The target is a DUF433 domain-containing protein: MGLVLKQEKPPLHADETGAVRVGQTRVLLETVVRAFQDGAPPEAIVQSYATLSLSDVYNAIGYYLRHRDAVETYLTQREQLAEAVEQRLDSVQSNLSSIRSRLLAQQNQ

The starting binder is a nanobody, numbered sequentially along its chain: QLQLVESGGGLVQAGGSMRLSCAASRNITHLIMGWHRQAPGKQRELVAKIEKTKPEYADSVKGRFTISRDNTKNTVYLQMNSLKVEDTAVYYCAAQRKKIKIPYWGQGTQVTVSS

Structure prediction before any mutation:
């Protein structure tokens, strides 16, 4: 009686926008990898993101460690996209606040 | 693992000033840095936080406390002026990446304000 070794894919999937998520969850790969790089153990990650399985977190980190360059390139692109979206949202909110202030000032006449 | 070490706490008379420092073991440029405090018998509460250059303060400390950061030294500061007895607490440095639910805490430094 011996252990049967299966070939397994990493527990990672890309959604329709190209965002890579861990296991059967909405948790992004960047969340797991950046937390790991900050020194969080997989157990602390699961405590904070209870939908994750511990095995999927360990396997996602393992995939990162085997594919550092590809994953870092992906993470950088994701972070650049998120920053660009945040800047657009801040601009829209600032413009709306300015318009509201002018309308309120006109009403106080 | 990101480590945070507070310093600068101690005993001070009401109306006095004190500056807390928090040294981080890693680069803090991309982290939201903050100070929390916990008085005896009370829950830990946010005192101040800073994201990039944008500070936010609890109402009870506005105008008296100033948070600042020096990313080249991986250090965050809390300047506390016009101290009151009610400011007596253990002060904790905190760090968190935006949108990641894993905060990091220092061990705390005691601030005691005597009347």
């Amino acid at each position: 009686m011996g252990l049967v070794l299966k070939q397994e894919k990493p527990p990672l999937h890309a959604d329709e926008t190209g965002a890579v998520r861990v296991g059967q969850t909405r948790v992004l790969l960047e969340t797991v990898v950046r937390a790991f790089q900050d020194g969080a153990p997989p157990e602390a990650i699961v405590q904070s993101y209870a939908t994750l399985s511990l095995s999927d977190v360990y396997n996602a980190i393992g995939y990162y460690l085997r594919h550092r360059d590809a994953v870092e390139t992906y993470l950088t692109q994701r972070e650049q996209l998120a920053e660009a979206v945040e800047q657009r949202l801040d601009s829209v909110q600032s413009n709306l606040s300015s318009i509201r202030s002018r309308l309120l000032a006109q009403q106080n006449q | 693992q990101l480590q945070l070490v507070e310093s600068g706490g101690g005993l001070v008379q009401a109306g006095g000033s004190m500056r807390l420092s928090c040294a981080a073991s890693r680069n803090i440029t991309h982290l939201i840095m903050g100070w929390h405090r916990q008085a005896p018998g009370k829950q830990r509460e946010l005192v101040a936080k800073i994201e990039k250059t944008k500070p936010e303060y609890a109402d009870s400390v506005k105008g008296r406390f100033t948070i600042s950061r020096d990313n080249t030294k991986n250090t965050v500061y809390l300047q506390m002026n016009s101290l009151k007895v009610e400011d007596t607490a253990v002060y904790y440095c905190a760090a968190q990446r935006k949108k990641i639910k894993i905060p990091y805490w220092g061990q705390g430094t005691q601030v005691t304000v005597s009347s």

All structures and changes in binding described here are computational predictions, not laboratory measurements.

The first variant, R97Y, scores far below the starting design. Arg97, in the binder's CDR3 loop, forms a salt bridge with target Asp38 and lies against both that residue and the like-charged Arg34. With tyrosine in its place, the nanobody cannot be placed reliably on the target. A rigid, neutral ring is probably a poor substitute for a flexible side chain that delivers a positive charge to Asp38.

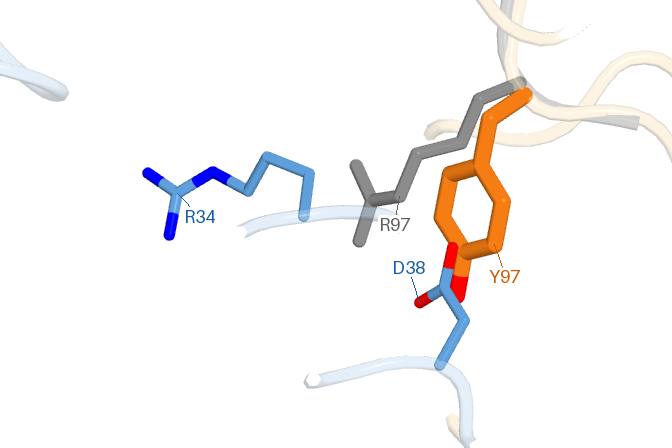
R97Y laid onto the earlier design's pose, with the old side chain in gray, the new one in orange, and target Arg34 and Asp38 in blue. In every panel, a dashed line is a polar contact in that particular model; the discussion ignores those that don't recur across predictions.

With L31F, predicted affinity is much higher. Leu31 in CDR1 has no consistent contact with the target, whereas Phe31 rests against target Asp38. Elsewhere, binder Lys52 gains a salt bridge to target Glu86. The larger ring appears to reach a helix surface that leucine falls short of, and this variant becomes the best design so far.

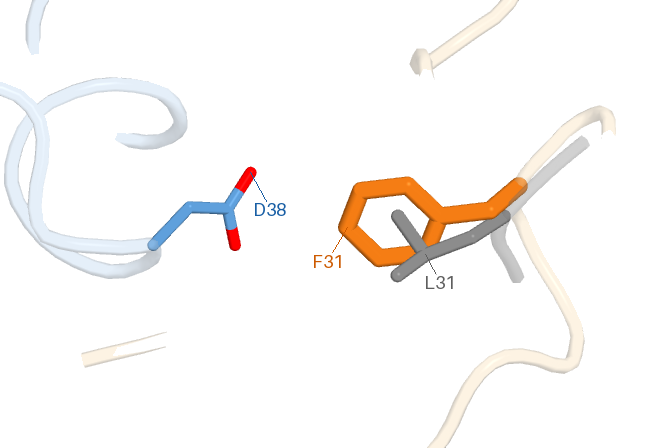
L31F beside target Asp38.

The triple variant F31H/R97M/K99N ranks lower than the best design so far. His31 hydrogen-bonds to target Asp38, Met97 gives up the salt bridge and lies against target Thr31, Arg34 and Ala35, and Asn99 meets target Tyr49 more fully than lysine does. The nanobody shifts, gaining contacts through its Leu2 and Arg26 but losing others through Gln1, Lys98 and Ile100. The missing charge at position 97 is a plausible cause, although the three mutations cannot be judged separately.

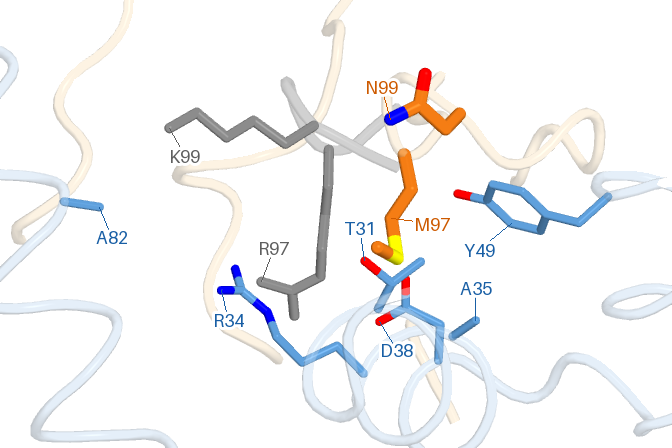
R97M and K99N with target Thr31, Arg34, Ala35, Asp38, Tyr49 and Ala82.

R97G is strongly disfavored by the calculation. Glycine can supply neither the salt bridge to target Asp38 nor the packing along Arg34, and no dependable binding mode emerges. Any relief from removing a positive charge near Arg34 seems small beside what the arginine contributes.

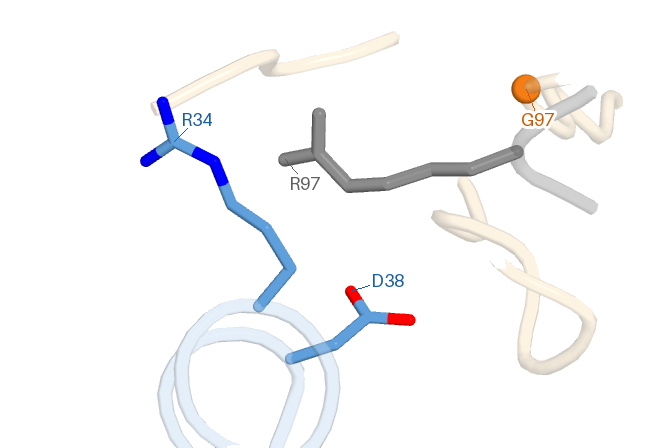
R97G with target Arg34 and Asp38.

K99G improves predicted binding. Lys99 in CDR3 only grazes target Tyr49, and the same is true of glycine, so the contacts do not explain the gain. One possibility is that glycine, which allows backbone angles difficult for other residues, lets the loop settle more comfortably. Gly99 is carried forward along with Phe31.

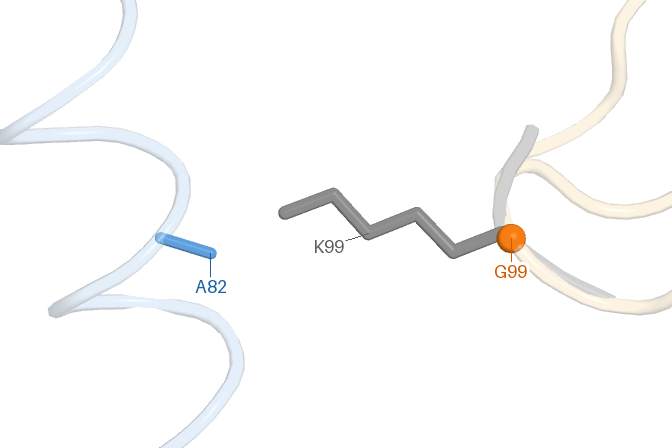
K99G with target Ala82.

For Y104D, predicted affinity is far lower. The ring of binder Tyr104 lies against target Asp38, and with aspartate there the prediction finds no convincing complex. The mutation removes a broad packing surface and would bring one carboxylate close to another, and both effects probably count against it.

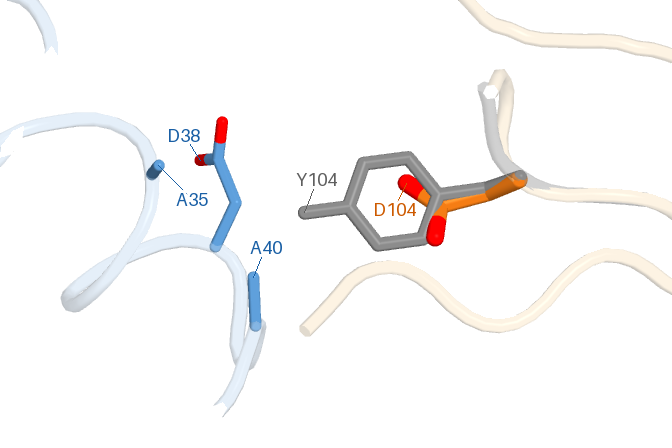
Y104D superimposed on the earlier design's pose, with target Ala35, Asp38 and Ala40.

G99I ranks much lower than the best design so far. Where glycine just brushes target Tyr49, isoleucine packs against target Glu30, and binder Arg97 and Ile100 add contacts on the same helix. Farther along CDR3, however, Lys101 loses its backbone hydrogen bond to target Ser48, and Ile102 leaves target Ala40. A branched side chain may push the loop into a shape whose new contacts do not repay the lost ones.

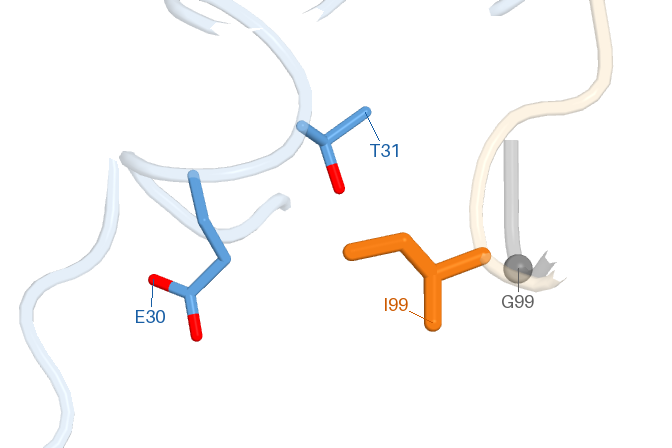
G99I near target Glu30 and Thr31.

Predicted binding is sharply reduced by K101G. Binder Lys101 hydrogen-bonds through its backbone to target Ser48 and Tyr49 and also leans on Tyr49, while the glycine variant has no well-defined position on the target. Glycine could in principle make the same backbone bonds, which suggests that the side chain's packing, or its restraint of the backbone, helps hold them in place.

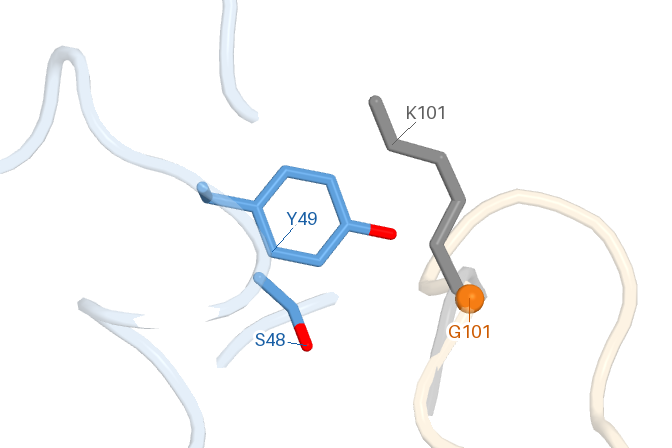
K101G laid onto the earlier design's pose, with target Ser48 and Tyr49.

The variant I100W scores far below the best design so far. Ile100 in CDR3 sits against target Thr31, and with tryptophan the arrangement of the complex becomes uncertain. The indole is probably too bulky to sit where the compact isoleucine does.

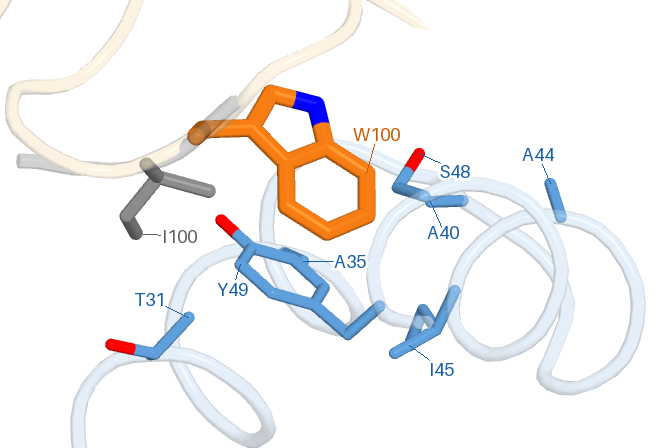
I100W with target Thr31, Ala35, Ala40, Ala44, Ile45, Ser48 and Tyr49.

I102V is heavily disfavored by the calculation. Binder Ile102 touches target Ala40 and Ile45, a small hydrophobic patch. Valine keeps Ile45 but exchanges Ala40 for Ala35, while binder Tyr104 picks up Ala40 and a hydrogen bond to the target's Ala35 backbone. These modest changes do not readily account for so large a drop, though isoleucine's extra carbon may be needed for a close fit.

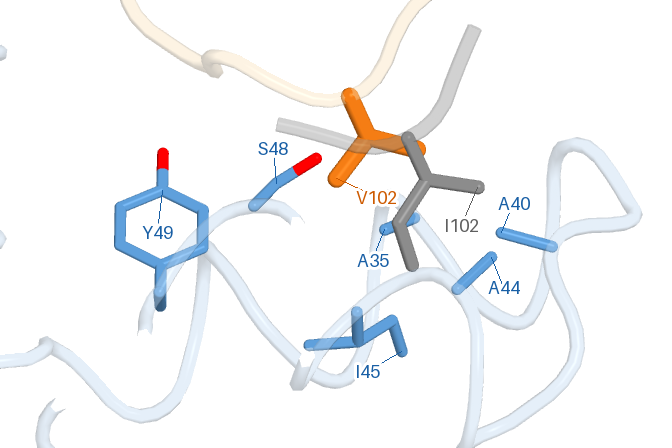
I102V among target Ala35, Ala40, Ala44, Ile45, Ser48 and Tyr49.

The combination T29K/H30K/E51Y ranks higher than the best design so far. Binder position 29 makes no lasting contact before or after. His30 only skims target Glu83, whereas Lys30 forms a salt bridge with target Glu79. In CDR2, Glu51 sits near the like charge of target Glu86, and Tyr51 instead packs against that glutamate and hydrogen-bonds to it. Binder Tyr104 also gains a hydrogen bond to the target's Ala35 backbone, while binder Lys98 loses its salt bridge to Glu86. A better charge match with this acidic surface is a likely explanation, but no single mutation can be credited. All three are carried forward.

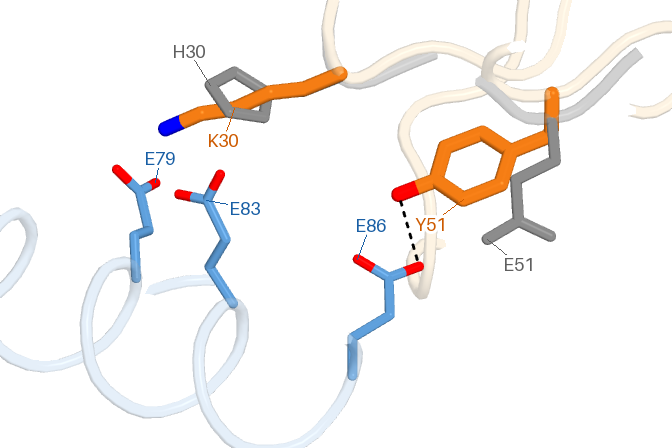
E51Y and H30K with target Glu79, Glu83 and Glu86.

R97P greatly reduces predicted binding. Proline removes the salt bridge to target Asp38 and the contact with Arg34, and it may also distort CDR3. As with tyrosine and glycine at this position, the calculation cannot settle on a bound structure, which points to the loss of arginine as the common problem.

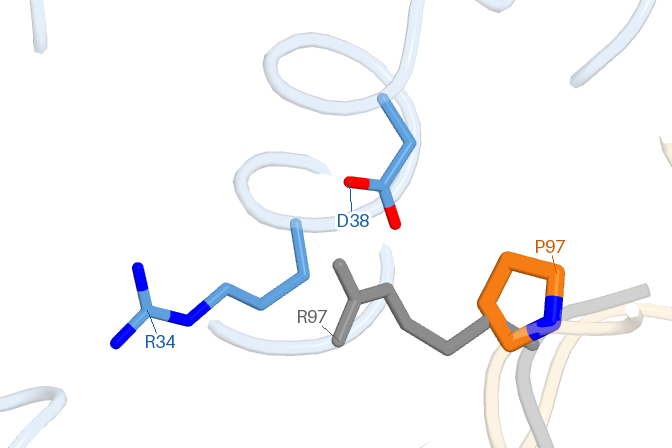
R97P with target Arg34 and Asp38.

With F31N/Y51W/I102E, predicted affinity is much lower. The mutations replace the binder's ring on target Asp38, its hydrogen-bonding tyrosine at Glu86, and the isoleucine that now touches target Ala40, Ile45 and Tyr49. No reliable complex results. A carboxylate on that hydrophobic patch would be expected to be costly, but its share of the loss is unknown.

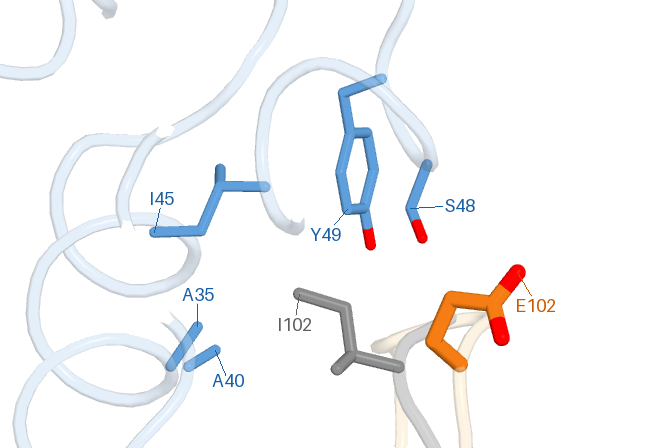
I102E superimposed on the earlier design's pose, with target Ala35, Ala40, Ile45, Ser48 and Tyr49.

I32V leaves predicted binding essentially unchanged. Neither isoleucine nor valine at this CDR1 position keeps up any contact with the target, which probably explains why the same shortening matters so much less here than at position 102. The best design so far retains Ile32.

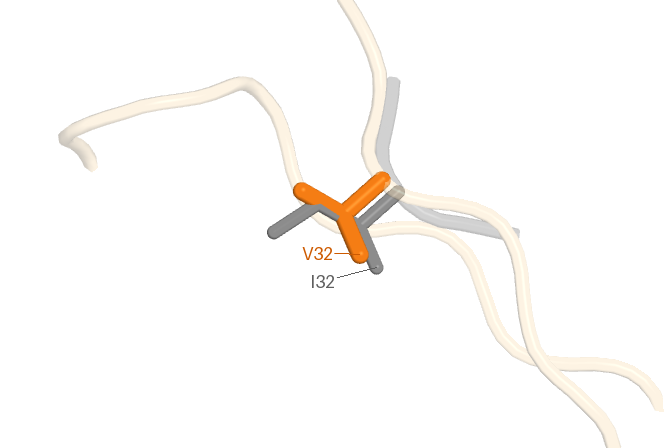
I32V, with no target residue close enough to be drawn.

I100W, now made in the design carrying T29K/H30K/E51Y, again ranks far lower. This time a complex is obtained, in which tryptophan spreads beyond isoleucine's partner, target Thr31, onto Glu30 and Arg34. Meanwhile binder Phe31 loses its contact with target Asp38, and binder Arg97 parts from Arg34. The large ring seems to win its contacts at the expense of other binder residues.

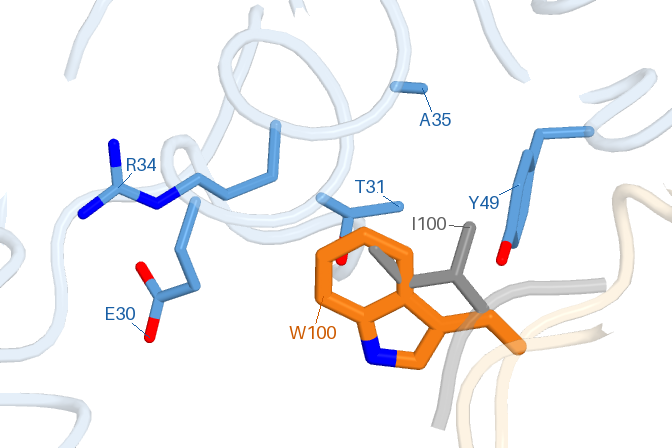
I100W with target Glu30, Thr31, Arg34, Ala35 and Tyr49.

Y104E scores below the best design so far. Glutamate still touches target Asp38, but it lacks tyrosine's contact with Ala40 and hydrogen bond to the Ala35 backbone. Binder Ile100 gains a contact with target Arg34, while binder Lys101 loses its backbone bond to target Ser48. The penalty is milder than that of aspartate in an earlier design, yet both results suggest that this site suits a neutral ring better than an acid.

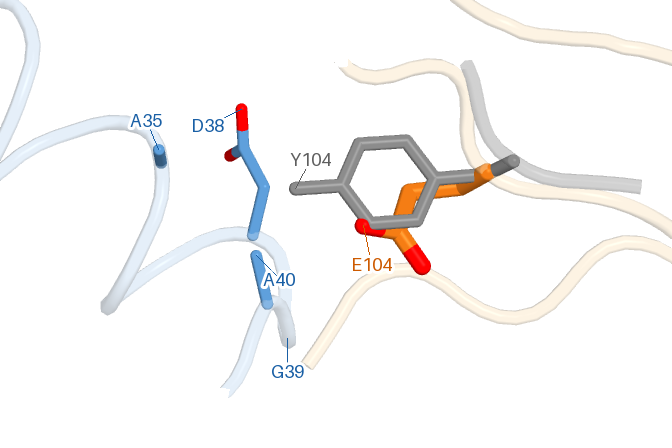
Y104E with target Ala35, Asp38, Gly39 and Ala40.

The best design overall carries T29K/H30K/L31F/E51Y/K99G, ranks far higher than the starting nanobody, and has a confidently predicted interface: QLQLVESGGGLVQAGGSMRLSCAASRNIKKFIMGWHRQAPGKQRELVAKIYKTKPEYADSVKGRFTISRDNTKNTVYLQMNSLKVEDTAVYYCAAQRKGIKIPYWGQGTQVTVSS

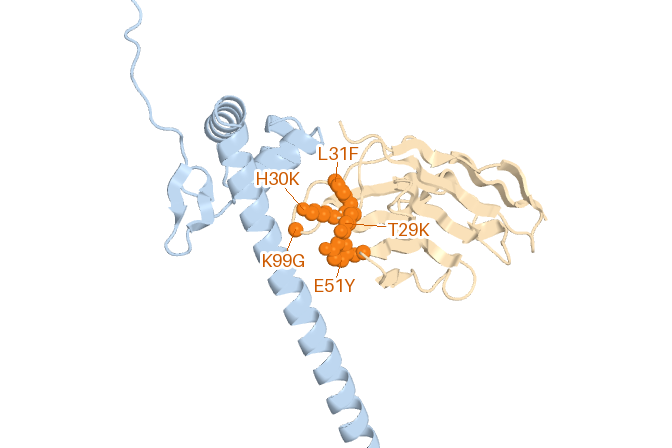
The whole final complex, with the target in pale blue, the binder in pale orange, and the side chains that differ from the start as orange spheres.

Against this target, the predictions favor a binder that surrounds Asp38, with arginine at position 97 for the salt bridge and aromatic rings at 31 and 104 for packing. Binder Gln1, Leu2 and Arg26 add contacts along target Gln37 to Gly39, though none is varied here. In the rest of CDR3, the preferred residues are glycine at 99, isoleucine at 100 against target Thr31, lysine at 101 with its backbone bonded to target Ser48 and Tyr49, and isoleucine at 102 on the patch formed by target Ala40, Ile45 and Tyr49. Facing target Glu79 and Glu86, positive or hydrogen-bonding side chains are favored as a group, as in binder Lys30, Tyr51 and Lys52. The predictions argue against replacing Arg97, placing isoleucine at 99 or tryptophan at 100, stripping the side chain from 101, shortening Ile102, and putting an acidic residue at 104.